The target is the DM10 domain of EF-hand domain-containing family member C2 from the zebrafish, Danio rerio.

Target sequence: DKQVLCFDAYFNEAVPQRREEKYRVRKCKIYFYLEDDTIQVVEPEFKNSGIPQGTLIRRHRIPLPAPKDDCFYNVHHFNINQEVLFYSRNFMITDCDPFTRNFLVKMG

Starting minibinder, 91 residues: MSEELEKEVERFLKKAEEKLEKNPNKSFDDFKKLNEYLDKGGDPELFDIIYEYFPDAPMEIIVELAEELAKEDGRELRRRLRRKRRRLRRQ

In silico complex, binder last:
């Protein structure tokens, strides 16, 4: 009942530093909290960069994009190879941990 | 019986539009302002109401408007804002 699903995801970020490298892929983890349907997104720490792991999106319920009024993301919106739009940022889900995989299989 | 609430909704939305005209820059990839709002105990429902009206607005403005809506102390105002937004989406 206090179970948390963990998904691996990425999003694209514009990088103005080099002309050849307009966009870079940023990896993150999406946690879905089954107890209250809240979502947290974190970024892993980059080695040798001095940038610690940080919360990209603090835990809360995230609304579905238009036109779904008064609706929030639920567990059925999350699966490998699915995209989720948190506000205006698009995240592509690429993998999940073994617990999450078994949960999704039982849910299916 | 709710015409006064409709006027209040329009006043709030007009105020919001004026703030957006003064702050035309848009950046949604900066969740810092949202995270700070939530860290202070901000009500995410209020943020979501404003976001649904102005999804392209800067996070700072959305947070500012959510904080103003909280001062209104109006649960009925919140419901009317949400109801009006749904009606506008169904064109």
């Amino acid at each position: 009942d206090k179970q948390v699903l963990c998904f691996d995801a990425y999003f694209n970020e514009a990088v103005p530093q080099r002309r050849e490298e307009k966009y870079r892929v940023r990896k993150c983890k999406i946690y879905f909290y089954l107890e209250d349907d809240t979502i947290q997104v974190v970024e892993p720490e980059f080695k040798n960069s001095g940038i610690p792991q940080g919360t990209l999106i603090r835990r809360h319920r995230i609304p579905l994009p238009a036109p779904k009024d008064d609706c929030f993301y639920n567990v059925h919106h999350f699966n490998i190879n699915q995209e989720v739009l948190f506000y205006s940022r698009n995240f592509m889900i690429t993998d999940c941990d073994p617990f999450t995989r078994n949960f999704l299989v039982k849910m299916g | 019986m709710s015409e006064e609430l409709e006027k209040e909704v329009e006043r709030f939305l007009k105020k919001a539009e004026e703030k957006l005209e003064k702050n035309p820059n848009k950046s949604f990839d900066d969740f810092k302002k949202l995270n700070e709002y939530l860290d202070k105990g901000g009500d995410p429902e209020l943020f979501d109401i404003i976001y649904e009206y102005f999804p392209d607005a800067p996070m700072e403005i959305i947070v500012e408007l959510a904080e103003e809506l909280a001062k209104e102390d109006g649960r009925e105002l919140r419901r009317r804002l949400r109801r009006k937004r749904r009606r506008l989406r169904r064109q």

The site spans strands and loops. Target Leu56, Ile57 and Tyr87 offer nonpolar surface, Arg58 and His60 form a more polar stretch, and a loop running on from Pro63 carries the acidic pair Asp69 and Asp70. The starting binder meets them with helices 2, 3 and 5. All structures and binding outcomes here are computed predictions, not measurements.

## Mutant 1: position 52

The replacement p.Glu52Gln alters a helix 3 glutamate that lies near target Asp69 and Asp70. For predicted binding, it is beneficial, and this mutant succeeds the starting design as the baseline, the best design so far. Gln52 rests against target Asp69 and hydrogen-bonds to its backbone. The amide probably helps by removing charge repulsion while supplying a hydrogen-bond donor.

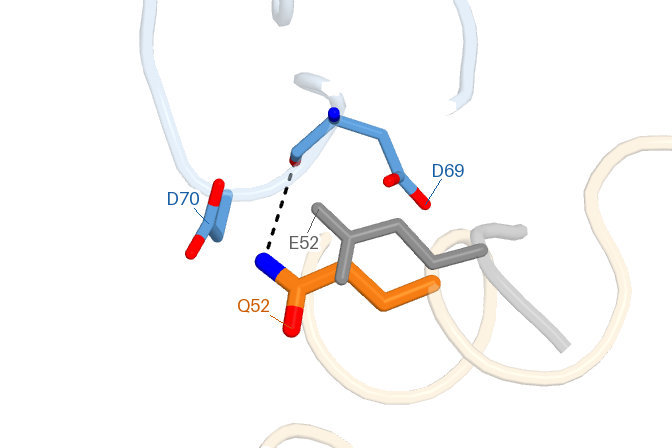
Binder p.Glu52Gln beside target Asp69 and Asp70, with the old side chain gray, the new one orange and target residues blue. The close-ups each come from a single predicted structure, whose polar contacts are dashed; the description keeps to bonds found in a majority of the models.

## Mutant 2: positions 38 and 57

In p.Leu38Ile + p.Ala57Leu, the original helix 2 leucine touches target Arg58 and His60, while the loop alanine has no lasting contact. This variant is predicted to bind more tightly than the baseline, and both replacements are kept. Ile38 retains the same partners, and Leu57 stays off the interface. Binder Asn35 gains contact with target Ile57, and binder Pro44 with target His60. The branched isoleucine may seat helix 2 better, though either replacement could be responsible.

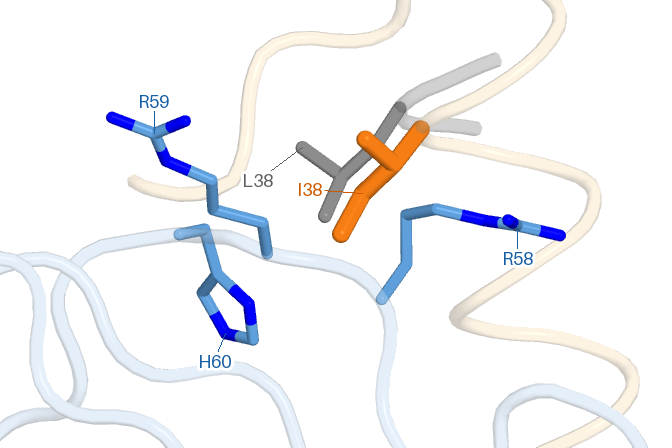
Binder p.Leu38Ile with target Arg58, Arg59 and His60.

## Mutant 3: positions 45 and 48

Both parts of p.Glu45Ile + p.Asp48Asn fall in helix 3. Glu45 forms a salt bridge with target Arg61, while Asp48 touches target Pro63 and hydrogen-bonds to Tyr87. Applied together, they yield a looser predicted binder, so the baseline stands. The pose shifts, placing Ile45 against target Pro63, Asp70 and Phe72, and Asn48 against target Pro63 and Tyr87. Binder Gln52 loses its hold on target Asp69, which may contribute to the setback.

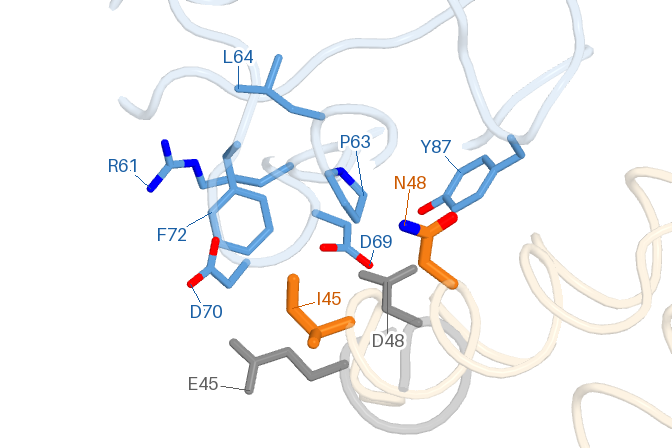
Binder p.Glu45Ile + p.Asp48Asn among target Arg61, Pro63, Asp70, Phe72 and Tyr87.

## Mutant 4: positions 35 and 38

The pair p.Asn35Asp + p.Ile38Met alters helix 2. Asn35 hydrogen-bonds to the backbone of target Leu56 and Arg58, and Ile38 lies against target Arg58 and His60. With these replacements, the modelled interaction is severely undermined, and neither is kept. No reliable pose emerges. Losing the asparagine's backbone bonds is a plausible cause, but this mutant cannot separate that from the methionine's effect.

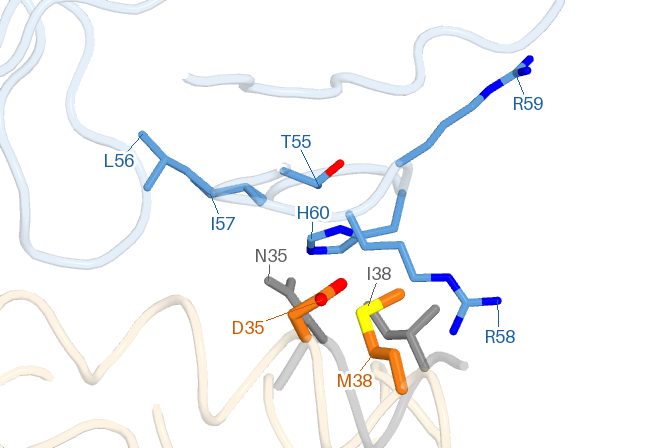
Binder p.Asn35Asp + p.Ile38Met with the target stretch from Thr55 to His60.

## Mutant 5: positions 39 and 89

In p.Asp39Tyr + p.Arg89Asn, helix 2 gives up an aspartate paired with target Arg58, and helix 5 an arginine that pairs with target Asp70 and bonds to the Pro67 backbone. As far as predicted binding goes, the combination is highly detrimental and is dropped. The binder cannot be placed with confidence. Removing complementary charges from separate parts of the interface may be the reason, with each position's share unknown.

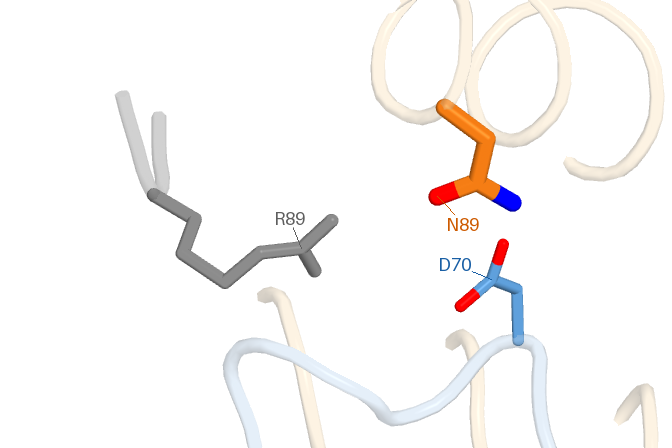
Binder p.Arg89Asn near target Asp70, with the baseline overlaid on the new pose.

## Mutant 6: positions 29 and 48

The replacements p.Asp29Phe + p.Asp48Trp change a loop aspartate with no stable contact and the helix 3 aspartate that meets target Pro63 and Tyr87. The variant is expected to bind less tightly than the baseline, which stays. Phe29 reaches target Tyr87 and Ser88, and Trp48 lies against target Pro63, Asp69 and Tyr87. However, binder Phe31 leaves target Leu56, and binder Phe47 leaves target Tyr87. The added rings may gain their contacts at the expense of existing packing.

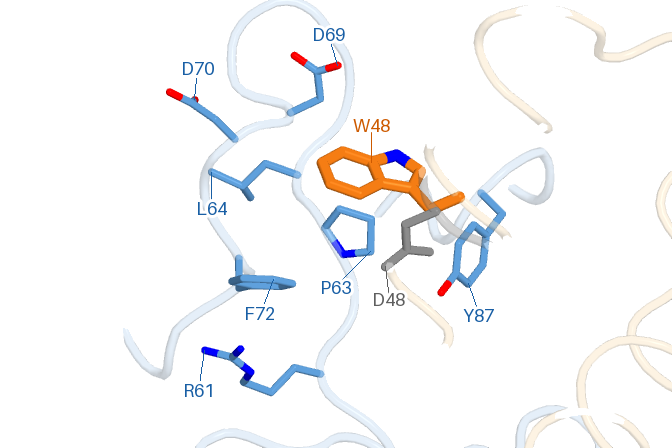
Binder p.Asp48Trp with target residues including Pro63, Asp69 and Tyr87.

## Mutant 7: positions 47 and 89

With p.Phe47Met + p.Arg89Trp, the residues replaced are a helix 3 phenylalanine on target Tyr87 and the helix 5 arginine that engages target Pro67 and Asp70. The pair yields a weaker computed binder and is set aside. In a shifted pose, Met47 still touches target Tyr87, while Trp89 lies along target Pro67, Lys68 and Asp69. Tryptophan cannot form a salt bridge with this acidic loop, a possible cost, though the methionine may also contribute.

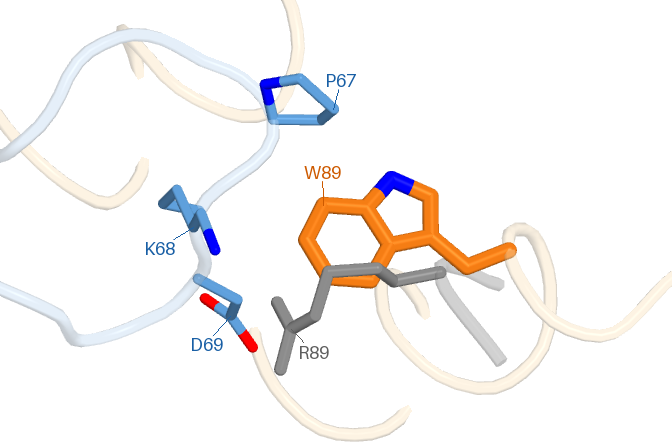
Binder p.Arg89Trp by target Pro67, Lys68 and Asp69, with the baseline overlaid on the new pose.

## Mutant 8: positions 35 and 48

The combination p.Asn35Gln + p.Asp48Lys lengthens the amide bonded to the backbone of target Leu56 and Arg58, and reverses the charge beside target Pro63 and Tyr87. As a result, the predicted interaction is greatly weakened, and the baseline is unchanged. There is no trustworthy pose to inspect. Glutamine may be too long for the backbone bonds, and lysine may fit its surroundings poorly.

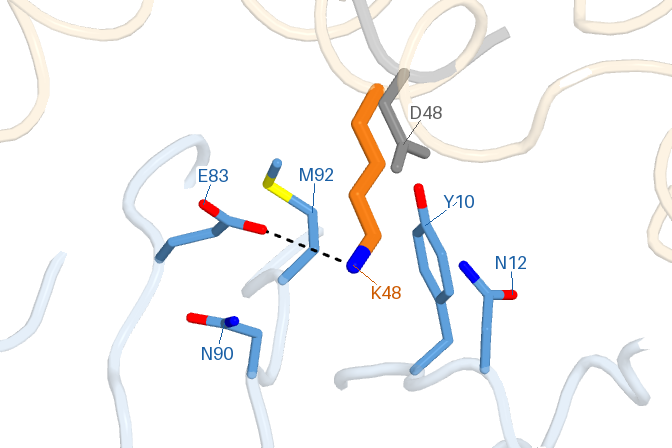
Binder p.Asp48Lys with target Tyr10, Asn12, Glu83, Asn90 and Met92, the baseline overlaid on the new pose.

## Mutant 9: positions 33 and 48

In p.Lys33Tyr + p.Asp48Asn, the helix 2 lysine has no regular target partner, while the aspartate touches target Pro63 and hydrogen-bonds to Tyr87. For predicted binding, the pair is slightly beneficial and joins the baseline. Asn48 preserves both contacts, and binder Tyr33 makes no steady one. Binder Asp29 gains hydrogen bonds to target Ser88. Position 48 apparently needs no charge, but the small gain cannot be assigned to either replacement, especially as Asn48 also appears in mutant 3.

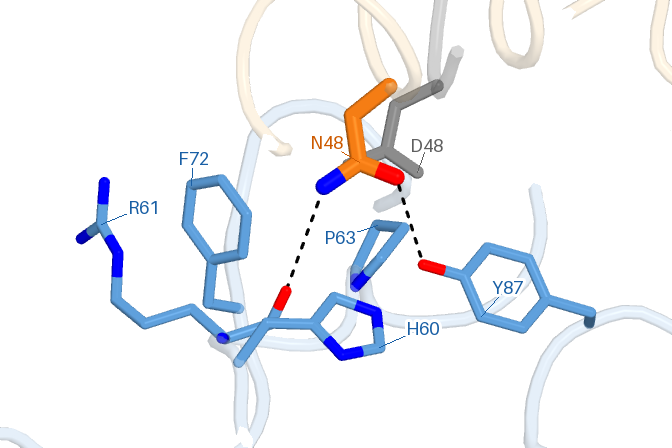
Binder p.Asp48Asn among target His60, Arg61, Pro63, Phe72 and Tyr87.

## Mutant 10: position 31

The replacement p.Phe31Leu changes a helix 2 ring that sits against target Leu56, Ile57, Tyr87 and Arg89. This variant is predicted to bind about as tightly as the baseline and is not adopted. Leu31 keeps all those partners except Tyr87. The preceding binder loop loses its bonds to target Ser88 but gains contacts with target Phe11, Glu13 and Arg89. A smaller hydrophobic side chain seems sufficient, perhaps helped by that exchange.

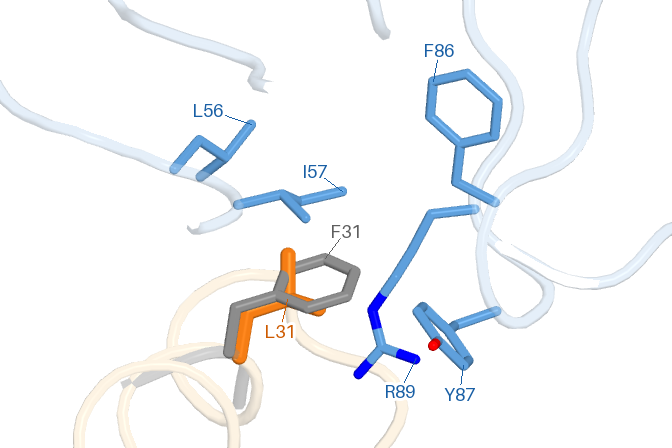
Binder p.Phe31Leu with target Leu56, Ile57, Phe86, Tyr87 and Arg89.

## Mutant 11: position 62

In helix 4, p.Ile62Pro replaces an isoleucine without persistent target contact. It yields a looser modelled binder and is discarded. Pro62 also stays off the target, yet the pose moves, separating binder Asp29 from target Ser88 and binder Phe31 from target Tyr87. Proline lacks the backbone hydrogen-bond donor that helices use, so it may act by distorting the binder's fold.

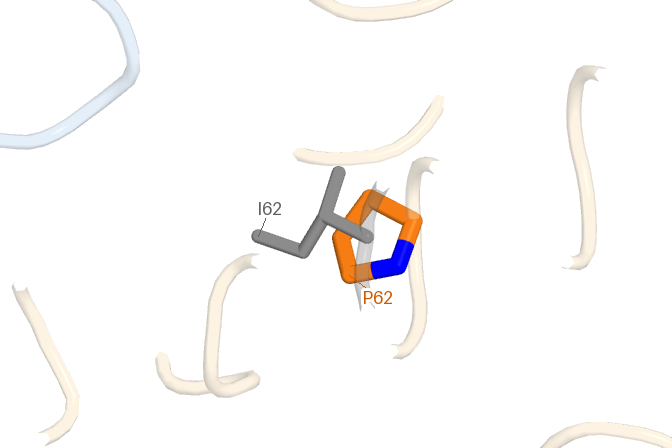
Binder p.Ile62Pro, with the baseline overlaid on the new pose and no target residue near enough to draw.

## Mutant 12: position 35

Alone, p.Asn35Asp puts a carboxylate in place of the amide bonded to the backbone of target Leu56 and Arg58. Because of it, the predicted interaction is badly undermined, and the baseline holds. No dependable pose results. Aspartate matches asparagine in size, but its charged side chain cannot donate a hydrogen bond, which probably explains the loss. This replacement could by itself account for mutant 4.

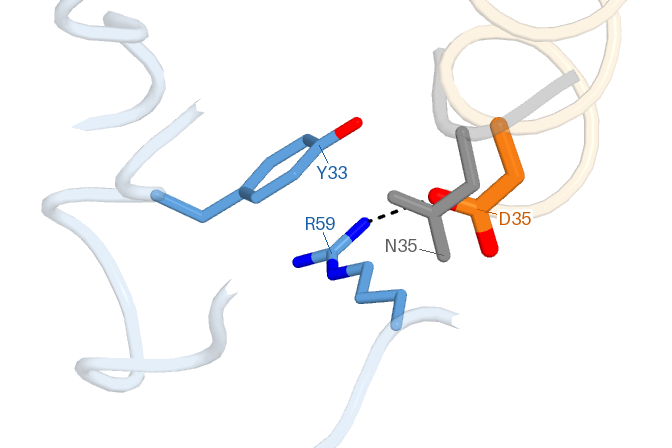
Binder p.Asn35Asp with target Tyr33 and Arg59, the baseline overlaid on the new pose.

## Mutant 13: position 38

The replacement p.Ile38Asp introduces an acid where isoleucine contacts target Arg58 and His60. In terms of computed binding, it is strongly detrimental and is not kept. The binder's placement becomes uncertain. Despite the nearby positive charge, this position probably needs nonpolar bulk against the arginine's stem and the histidine's ring, where burying a carboxylate would be costly.

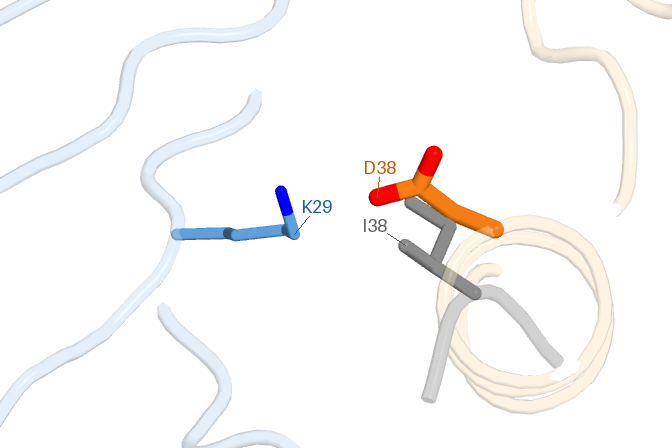
Binder p.Ile38Asp with target Lys29, the baseline overlaid on the new pose.

## Mutant 14: positions 27 and 45

The pair p.Ser27Ala + p.Glu45Arg changes a loop serine with no settled contact and the helix 3 glutamate paired with target Arg61. The variant's predicted binding is about level with the baseline, which is retained. The pose shifts, and Arg45 lies against target Pro63, Asp70 and Phe72. Binder Asn48 trades its hydrogen bond with target Tyr87 for one to the target's Leu64 backbone. The salt bridge thus appears dispensable, perhaps because new contacts compensate.

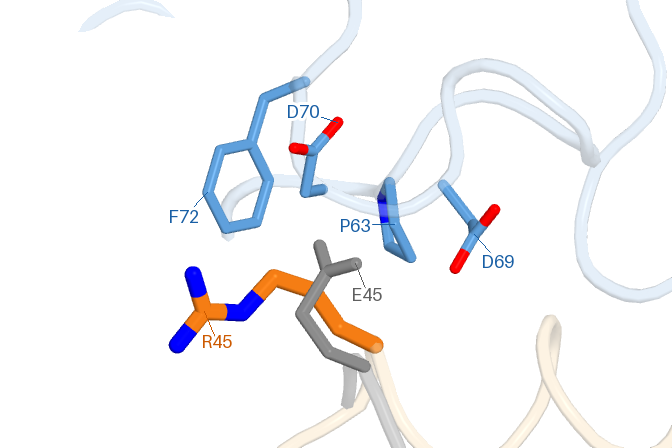
Binder p.Glu45Arg by target Pro63, Asp69, Asp70 and Phe72, with the baseline overlaid on the new pose.

## The resulting design

The best design is mutant 9, carrying p.Lys33Tyr + p.Leu38Ile + p.Asp48Asn + p.Glu52Gln + p.Ala57Leu. Its predicted binding is far better than the starting design's, and its interface is modelled with moderate confidence.

Final sequence: MSEELEKEVERFLKKAEEKLEKNPNKSFDDFKYLNEYIDKGGDPELFNIIYQYFPDLPMEIIVELAEELAKEDGRELRRRLRRKRRRLRRQ

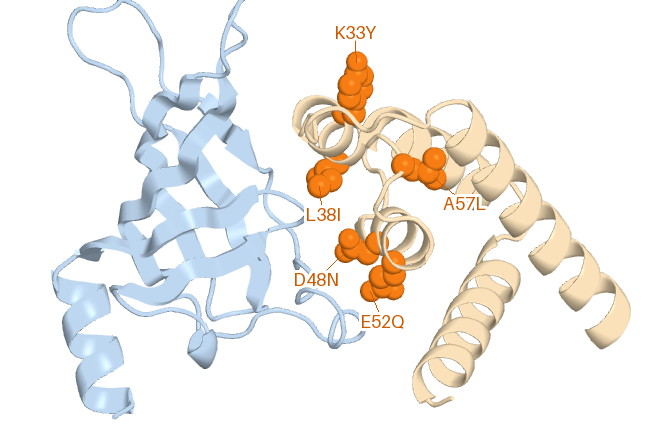
The whole final complex, with the target pale blue, the binder pale orange and side chains that differ from the start as orange spheres.

## What the target wants

On binder helix 2, the predictions favor asparagine at 35 to bond with the backbone of target Leu56 and Arg58, and a nonpolar residue such as isoleucine at 38. Either phenylalanine or leucine serves at 31. On helix 3, they favor neutral glutamine at 52 beside the acidic loop, and a compact hydrogen-bonding residue at 48, while 45 appears more adaptable.

Binder Phe47 on target Tyr87, binder Asp39 opposite target Arg58, and binder Arg89 at the acidic loop all look worth preserving, although the evidence comes only from paired replacements.

The predictions argue against aspartate at binder positions 35 and 38, glutamate at 52, and proline at 62 in helix 4. With less certainty, they also disfavor a longer amide at 35 and bulky or positively charged side chains at 48.